The binder covers a patch of bacterial dihydroorotate dehydrogenase made of short helices, strands and a proline-rich loop. The patch mixes nonpolar side chains with charged ones.

Target sequence: MSVIYKICTASEWHEAERSGAYRGSAVDRKDGFIHFSTAEQAAETASKWFAGQHDLVLVAIDGDALGARLKWEPSRGGALFPHLYGELLLQAVLRVDPLPLDTAGRHIFPQAMA

The starting design is a 70-residue minibinder with two helices: GSEEEERDRRFLRYLERALRPLQRSLRQARRKLREAKAAGEDYRYYAYQVKFLEDRIRRIRALIAEIKQR

Predicted complex (target, then binder):
Amino acid sequence: MSVIYKICTASEWHEAERSGAYRGSAVDRKDGFIHFSTAEQAAETASKWFAGQHDLVLVAIDGDALGARLKWEPSRGGALFPHLYGELLLQAVLRVDPLPLDTAGRHIFPQAMA
Amino acid sequence: GSEEEERDRRFLRYLERALRPLQRSLRQARRKLREAKAAGEDYRYYAYQVKFLEDRIRRIRALIAEIKQR
Repeated sequence: MSVIYKICTASEWHEAERSGAYRGSAVDRKDGFIHFSTAEQAAETASKWFAGQHDLVLVAIDGDALGARLKWEPSRGGALFPHLYGELLLQAVLRVDPLPLDTAGRHIFPQAMA
Repeated sequence: GSEEEERDRRFLRYLERALRPLQRSLRQARRKLREAKAAGEDYRYYAYQVKFLEDRIRRIRALIAEIKQR
């Protein structure tokens, strides 16, 4: 099982659950695909793009359930990142965890990733 | 059936499948919270996790009830 992750606000995720699909952040929609991270990429993603933000969730997704619309594409530094060209149907979601801040302003990740 | 009805059926299956693992996770988080408090350890993440899971279970149950009323 290839587990990939999305960091987003709790409100974005609640709306996805109400509507039945996650359609991406404003950035995702502008870029034309949903940005995900591997377990190894998630902490850097949080520090670069979500620093100091409250009310975030970490969504674990079964990458194998996403089919051909999931593409592994190079990004900054040449590393491959998972990109989904389409909506994320909630049946592919494995778990949703809170991603709270510690006293130093860094996000605390759950121990069990991947 | 319409596309809306099919979407509601998929959504209901997702929500119902989500409840039992969430209830198990809540029991585990409550246990870890109690253990961390008893040990004098930093329990903040577990407190967040308990509140998060309680809110999520409540919201999922409300959505299930809403869909079944349609």

Every structure and every change in binding described here comes from computation, with nothing measured at the bench. Each trial mutates the incumbent, the best design so far, and is compared with it. Mutations are always in the binder, and target residues are marked as such.

## Trial 1: positions 45, 49, 52

What do Tyr45Ser, Gln49Met and Phe52Lys do together? On helix 2, Tyr45 rests against target Pro98, Pro100, Ile108 and Pro110, Gln49 grazes target Asp97 and Pro98, and Phe52 covers target Val57, Val96, Asp97 and Pro98.

Result: Predicted affinity falls, and the starting design stays. The variant cannot be placed reliably on the target. Removing two rings from a largely nonpolar surface is the likely cost.

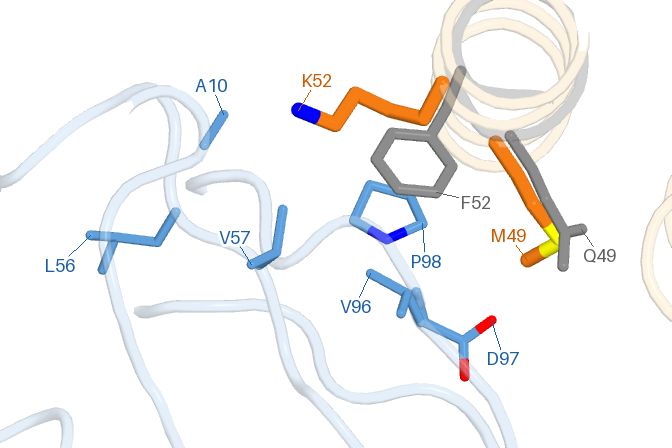
Phe52Lys and Gln49Met overlaid on the earlier pose near target Val57 and Val96 to Pro98, with old side chains gray, new ones orange and target residues blue. In every panel, a dashed line is a polar contact in that particular model; the text follows the consensus of the predictions, so the two can differ.

## Trial 2: positions 10, 48, 52

How does the binder respond to Arg10Lys, Tyr48Leu and Phe52Ile? Arg10, on helix 1, brushes target Gln91, Tyr48 lies against target Pro100, and Phe52 covers the target's valine patch, Val57 and Val96.

Result: The variant scores far below the incumbent, with no dependable pose. Leucine and isoleucine are both hydrophobic, so shape may matter as well as greasiness.

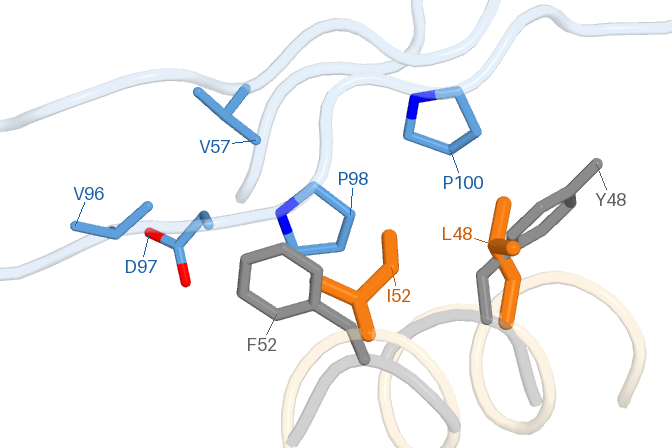
Phe52Ile and Tyr48Leu overlaid on the earlier pose near target Val57, Val96 and Pro100.

## Trial 3: position 59

What happens with Arg59Ile alone? Arg59, on helix 2, leans on target His14 and forms a salt bridge with target Glu17.

Result: The mutation is predicted to weaken binding, and the docking becomes uncertain. Short, uncharged isoleucine cannot pair with a glutamate, which probably explains the loss.

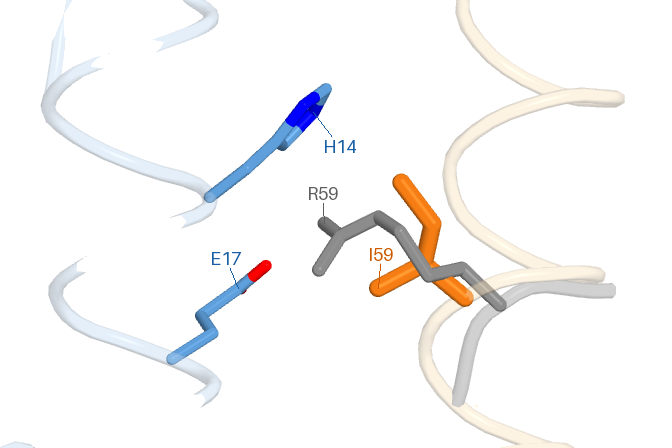
Arg59Ile beside target His14 and Glu17.

## Trial 4: position 49

Does Gln49Ser matter? Gln49 only skims target Asp97 and Pro98.

Result: Predicted affinity is about the same, and the incumbent stays. Ser49 makes no lasting contact, while binder Tyr14 picks up target Glu17. The glutamine seems to contribute little here.

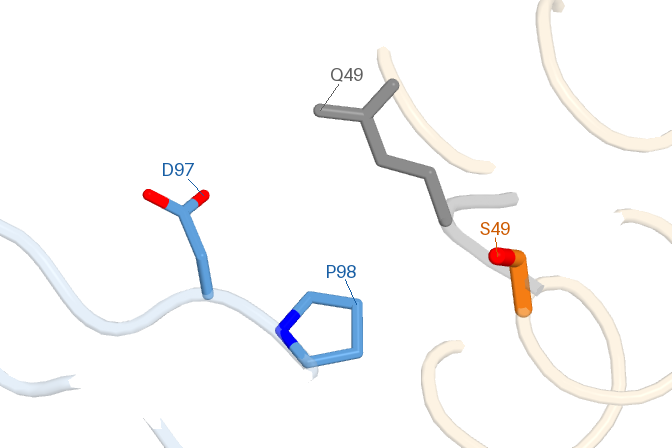
Gln49Ser beside target Asp97 and Pro98.

## Trial 5: position 14

What is the effect of Tyr14Phe, which removes one hydroxyl? Tyr14, on helix 1, sits against target Leu90.

Result: Predicted affinity rises sharply, and this variant becomes the incumbent. Phe14 touches target Gln91 as well as Leu90, and binder Glu66 gains a salt bridge with target Arg18. Without a hydroxyl that must shed water, the ring may settle more easily against the leucine.

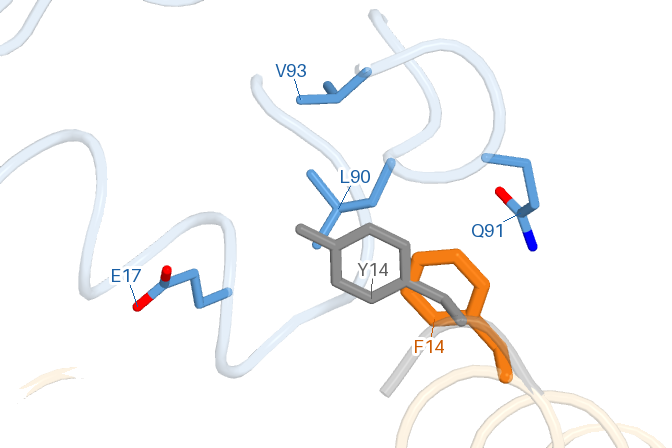
Tyr14Phe among target Glu17, Leu90, Gln91 and Val93.

## Trial 6: positions 25, 30, 41

What comes of Ser25Thr and Arg30Lys on helix 1, with Glu41Asn on helix 2? None of the old residues keeps in touch with the target.

Result: The variant scores level with the incumbent and is not kept. The new residues also stay clear of the target, which fits the lack of change.

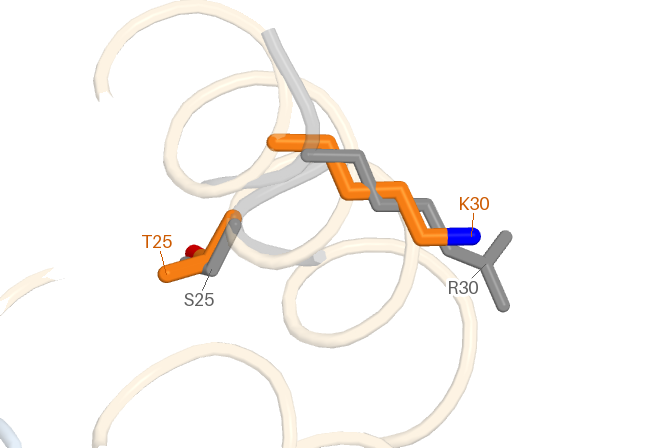
Ser25Thr and Arg30Lys, with no target residue near enough to draw.

## Trial 7: position 38

How does Ala38Pro fare? Ala38 lies in the loop between the helices, off the interface.

Result: This is a much poorer predicted binder. Pro38 makes no contact either, but binder Arg59 loses its salt bridge with target Glu17, and binder Phe11 trades target Arg18 for Leu90. Proline restricts the backbone and may alter how the helices meet the target.

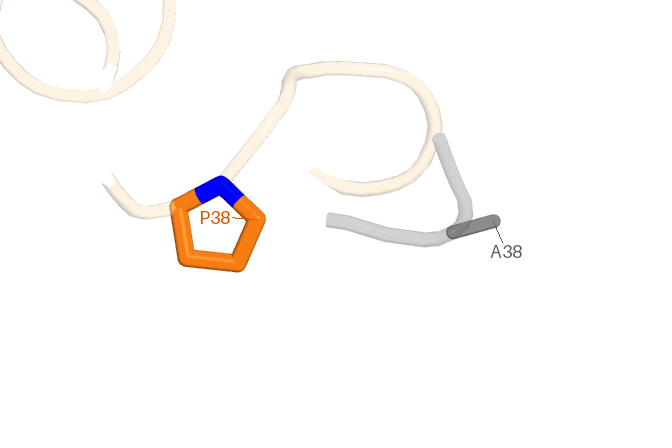
Ala38Pro with the old binder overlaid on the new pose and no target residue in range.

## Trial 8: positions 14, 45, 52

What follows from Phe14Asn, Tyr45Thr and Phe52Ser? These rings meet target Leu90 and Gln91, the target's proline-rich loop, and its valine patch, respectively.

Result: The set is expected to reduce affinity greatly, and no convincing pose emerges. Small polar residues probably leave all three patches poorly covered, though their shares cannot be separated.

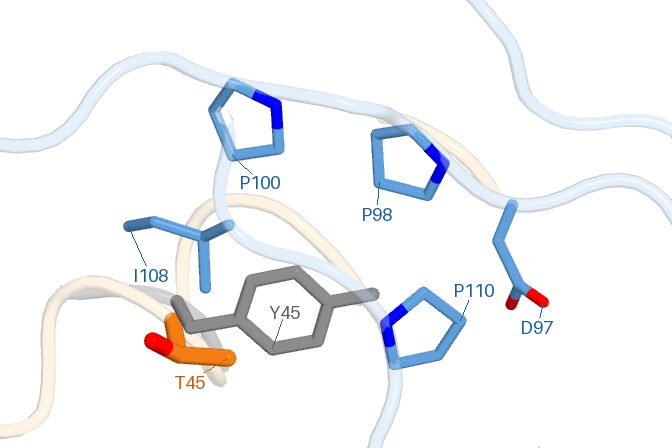
Tyr45Thr overlaid on the earlier pose near target Pro98, Pro100, Ile108 and Pro110.

## Trial 9: positions 11, 52, 56

What do Phe11Leu, Phe52Lys and Arg56Lys bring? Phe11, on helix 1, lies over target Arg18, Ser19 and Gly20. Phe52 covers the valine patch, and Arg56 pairs with target Glu17 while touching target Val96.

Result: Predicted affinity falls steeply, leaving the binder's position unresolved. A charge facing the valines is a plausible cause, but the other two mutations may contribute.

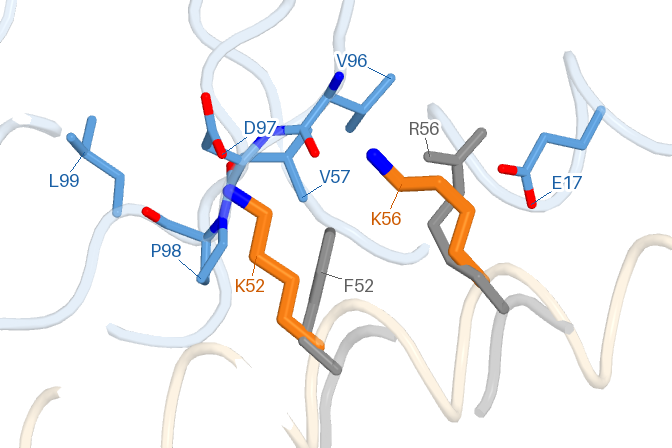
Phe52Lys and Arg56Lys overlaid on the earlier pose near target Glu17, Val57 and Val96.

## Trial 10: positions 14, 52, 66

Where do Phe14Lys, Phe52Lys and Glu66Pro lead? The two rings contact target Leu90 and Gln91 and the valine patch, while Glu66, late in helix 2, pairs with target Arg18.

Result: The variant scores below the incumbent and docks differently. Lys14 hydrogen-bonds to the backbone of target Val93 and Leu94, Pro66 meets target Ala112, and Lys52 has no stable partner. These contacts apparently do not make up for those lost.

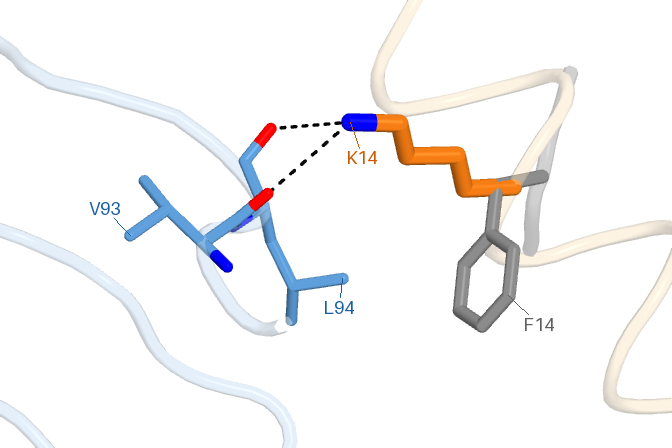
Phe14Lys near target Val93 and Leu94, with the old binder overlaid on the new pose.

## Trial 11: positions 11, 48, 51

How do Phe11Asp, Tyr48Ala and Lys51Ala affect the design? Phe11 spans target Arg18 to Gly20, Tyr48 touches target Pro100, and Lys51 has no regular partner.

Result: They are predicted to weaken binding substantially. Asp11 and Ala51 make no lasting contact, while Ala48 still reaches target Pro100. Binder Leu63 gains target Glu17, but the salt bridge from binder Glu66 disappears. Losing the Phe11 ring is the likeliest cause, though it is not isolated.

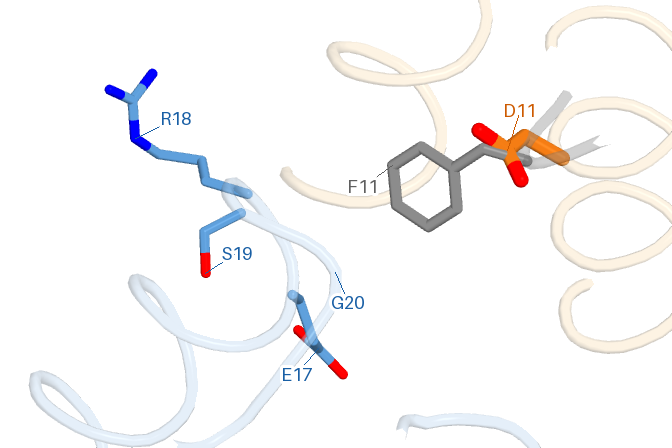
Phe11Asp beside target Glu17, Arg18, Ser19 and Gly20.

## Trial 12: positions 11, 49, 52

What about Phe11Gln, Gln49Tyr and Phe52Asn? Phe11 covers target Arg18 to Gly20, Gln49 lightly touches target Asp97 and Pro98, and Phe52 sits on the valine patch.

Result: The variant is a far poorer predicted binder, without a trustworthy pose. A new ring at 49 does not appear to compensate for polar amides at 11 and 52.

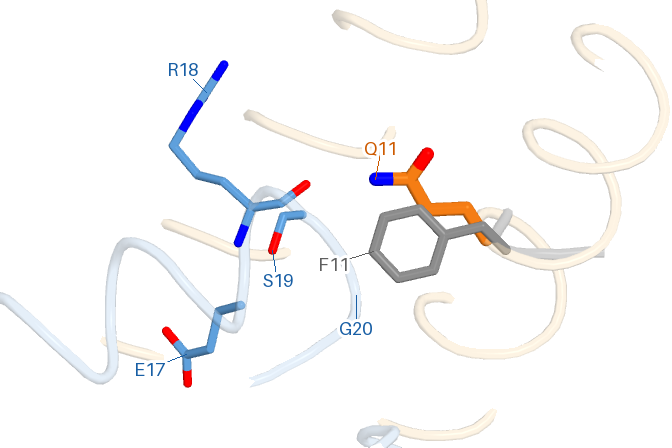
Phe11Gln overlaid on the earlier pose near target Glu17 to Gly20.

## Trial 13: position 52

What does Phe52His do by itself? Phe52 contacts target Val57, Val96, Asp97 and Pro98.

Result: Predicted affinity falls. His52 still touches target Val96 and Pro98 and hydrogen-bonds to the Val96 backbone, but loses Val57 and Asp97. Broad nonpolar coverage seems worth more here than that hydrogen bond.

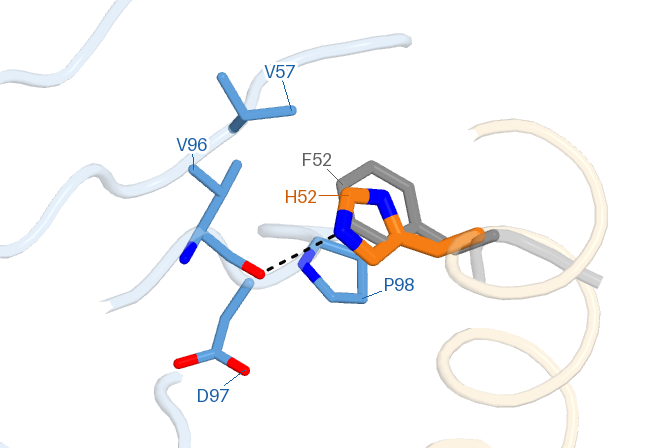
Phe52His beside target Val57, Val96, Asp97 and Pro98.

## Trial 14: positions 44, 48, 66

How do Arg44Leu, Tyr48Met and Glu66Trp perform? Arg44, early in helix 2, grazes target Thr103, Tyr48 rests on target Pro100, and Glu66 pairs with target Arg18.

Result: The variant scores well below the incumbent. Met48 keeps target Pro100, but neither Leu44 nor Trp66 finds a lasting partner. A salt bridge is given up with nothing in return, which may account for part of the drop.

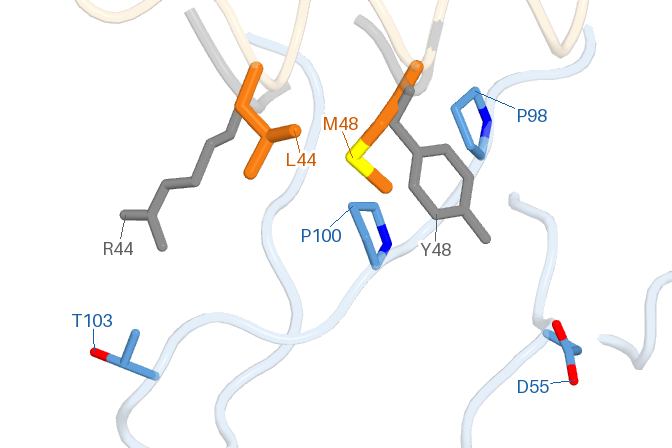
Tyr48Met and Arg44Leu near target Pro98, Pro100 and Thr103.

## Trial 15: positions 44, 48, 60

What changes with Arg44Ile, Tyr48Ala and Ile60Leu? Arg44 brushes target Thr103, Tyr48 meets target Pro100, and Ile60 has no consistent contact.

Result: The set is expected to enhance affinity, and all three mutations enter the incumbent. Ile44 reaches target Ile108, Ala48 touches target Pro98 and Pro100, and Leu60 skims target Glu17. Binder Tyr45 gains a hydrogen bond to target Asp97. Alanine may let the helix sit closer, but it also appeared in the trial 11 loss, so the credit stays with the group.

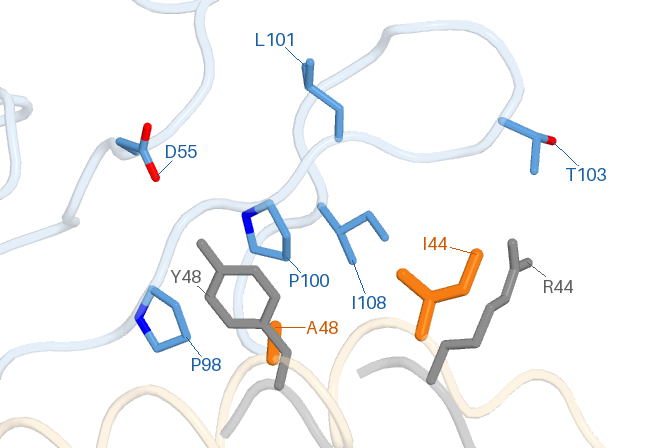
Tyr48Ala and Arg44Ile near target Pro98, Pro100 and Ile108.

## Trial 16: positions 14, 18, 56

What results from Phe14Tyr, Ala18Gln and Arg56Tyr? Phe14 contacts target Leu90 and Gln91, Ala18 on helix 1 is free of the target, and Arg56 engages target Glu17 and Val96.

Result: Predicted affinity drops a long way. Tyr14 keeps both neighbors and hydrogen-bonds to the Leu90 backbone, while Gln18 makes no contact. Tyr56 touches target Glu17 without a salt bridge, and binder Phe11 loses target Arg18. Trial 5 makes the restored hydroxyl a suspect, alongside the lost charge pair.

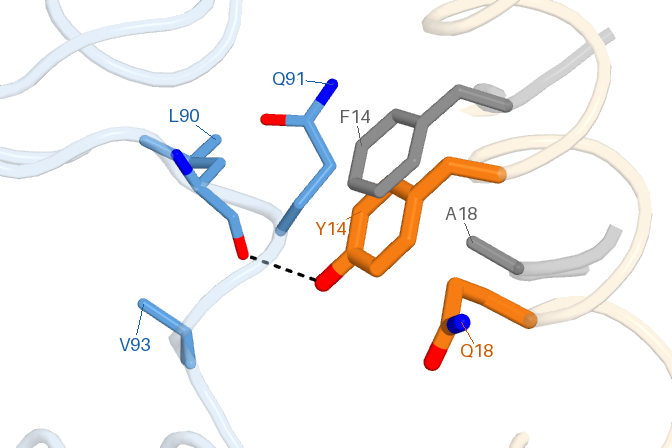
Phe14Tyr and Ala18Gln near target Leu90, Gln91 and Val93.

## Trial 17: positions 14, 59, 66

How does the interface take Phe14Leu, Arg59Lys and Glu66Gln? Phe14 lies against target Leu90 and Gln91, Arg59 hydrogen-bonds to target His14 and pairs with target Glu17, and Glu66 pairs with target Arg18.

Result: These mutations are predicted to weaken binding markedly. Leu14 and Gln66 lose their partners, Lys59 merely rests on target His14, and binder Tyr45 loses its hydrogen bond. Even conservative replacements seem to lack the reach or charge these sites favor.

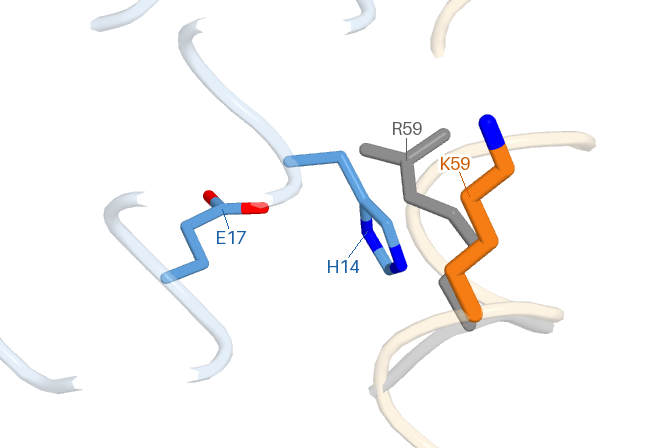
Arg59Lys beside target His14 and Glu17.

## Trial 18: positions 18, 33, 41

What do Ala18Gln, Leu33Ala and Glu41Asn do in combination? None of the old residues holds a contact with the target.

Result: The variant is a better predicted binder and becomes the incumbent. Asn41 meets target Ile108 and binder Gln49 settles against target Pro98, while Gln18 and Ala33 stay off the interface. Removing a negative charge near target Asp102 might help. However, Glu41Asn was also in the neutral trial 6, so its role is uncertain.

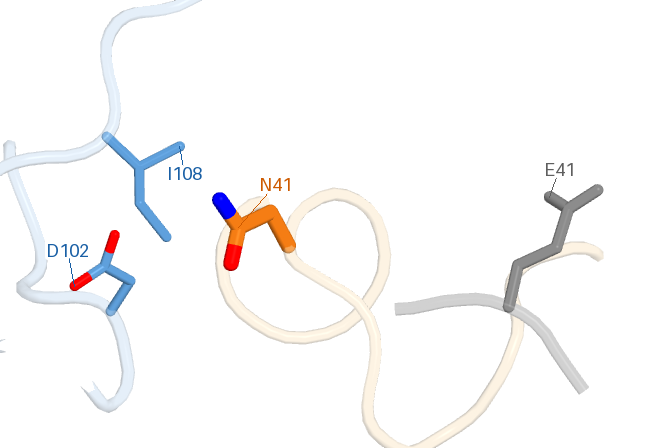
Glu41Asn near target Asp102 and Ile108, with the old binder overlaid on the new pose.

## Trial 19: positions 41, 56, 59

What is the effect of Asn41Asp, Arg56Lys and Arg59Gln? Asn41 touches target Ile108. Both arginines pair with target Glu17, with Arg56 also contacting target Val96 and Arg59 target His14.

Result: The variant scores far below the incumbent. Asp41 keeps target Ile108 but brings its charge close to target Asp102. Lys56 keeps the salt bridge but loses Val96, and Gln59 keeps His14 but loses Glu17. Repulsion and lost contacts probably combine, outweighing the relief of a like-charge approach between binder Arg70 and target Arg18.

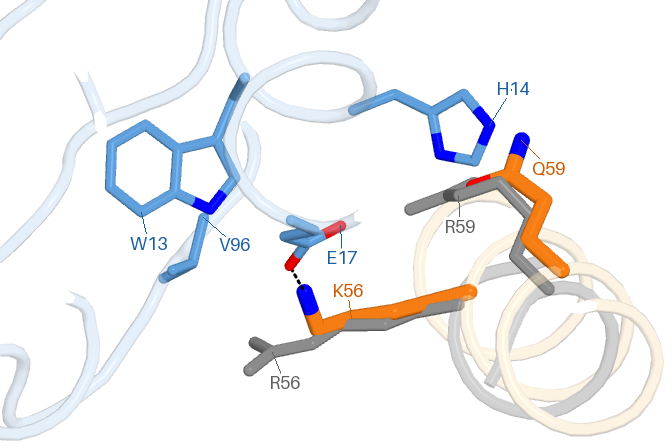
Arg59Gln and Arg56Lys near target His14, Glu17 and Val96.

## What this target wants

The best design comes from trial 18 and carries Tyr14Phe, Ala18Gln, Leu33Ala, Glu41Asn, Arg44Ile, Tyr48Ala and Ile60Leu. Its predicted affinity is far above that of the start, and its interface is modelled with confidence.

Final sequence: GSEEEERDRRFLRFLERQLRPLQRSLRQARRKAREAKAAGNDYIYYAAQVKFLEDRIRRLRALIAEIKQR

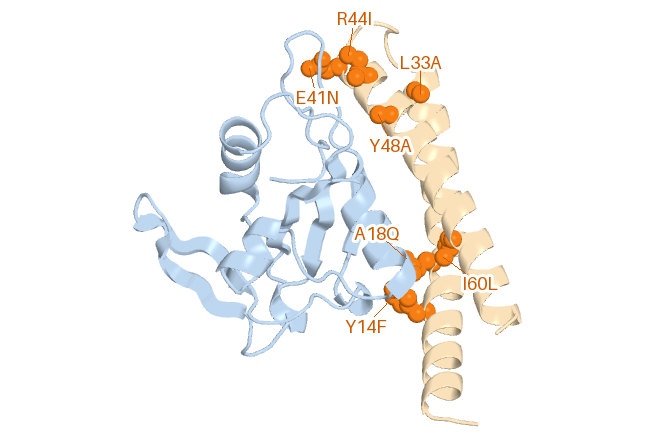
The final complex, with the target pale blue, the binder pale orange and side chains that differ from the start as orange spheres.

The predictions favor phenylalanine at binder position 14, against target Leu90 and Gln91, and at 52, over target Val57 and Val96 to Pro98. Single mutations support both choices. They also favor keeping Phe11 over target Arg18 and Gly20 and Tyr45 on the proline-rich loop, although these were only changed in groups. Along that loop, the preferred combination is a small Ala48 against the prolines, with nonpolar Ile44 and uncharged Asn41 at target Ile108.

On the charged side, the predictions favor Arg56 and Arg59 around target Glu17, and Glu66 opposite target Arg18. The evidence is most direct for Arg59.

They argue against polar or aliphatic replacements for the phenylalanines, breaking those salt bridges, an acid near target Asp102, and proline at binder position 38. An added hydrogen bond does not by itself signal higher predicted affinity.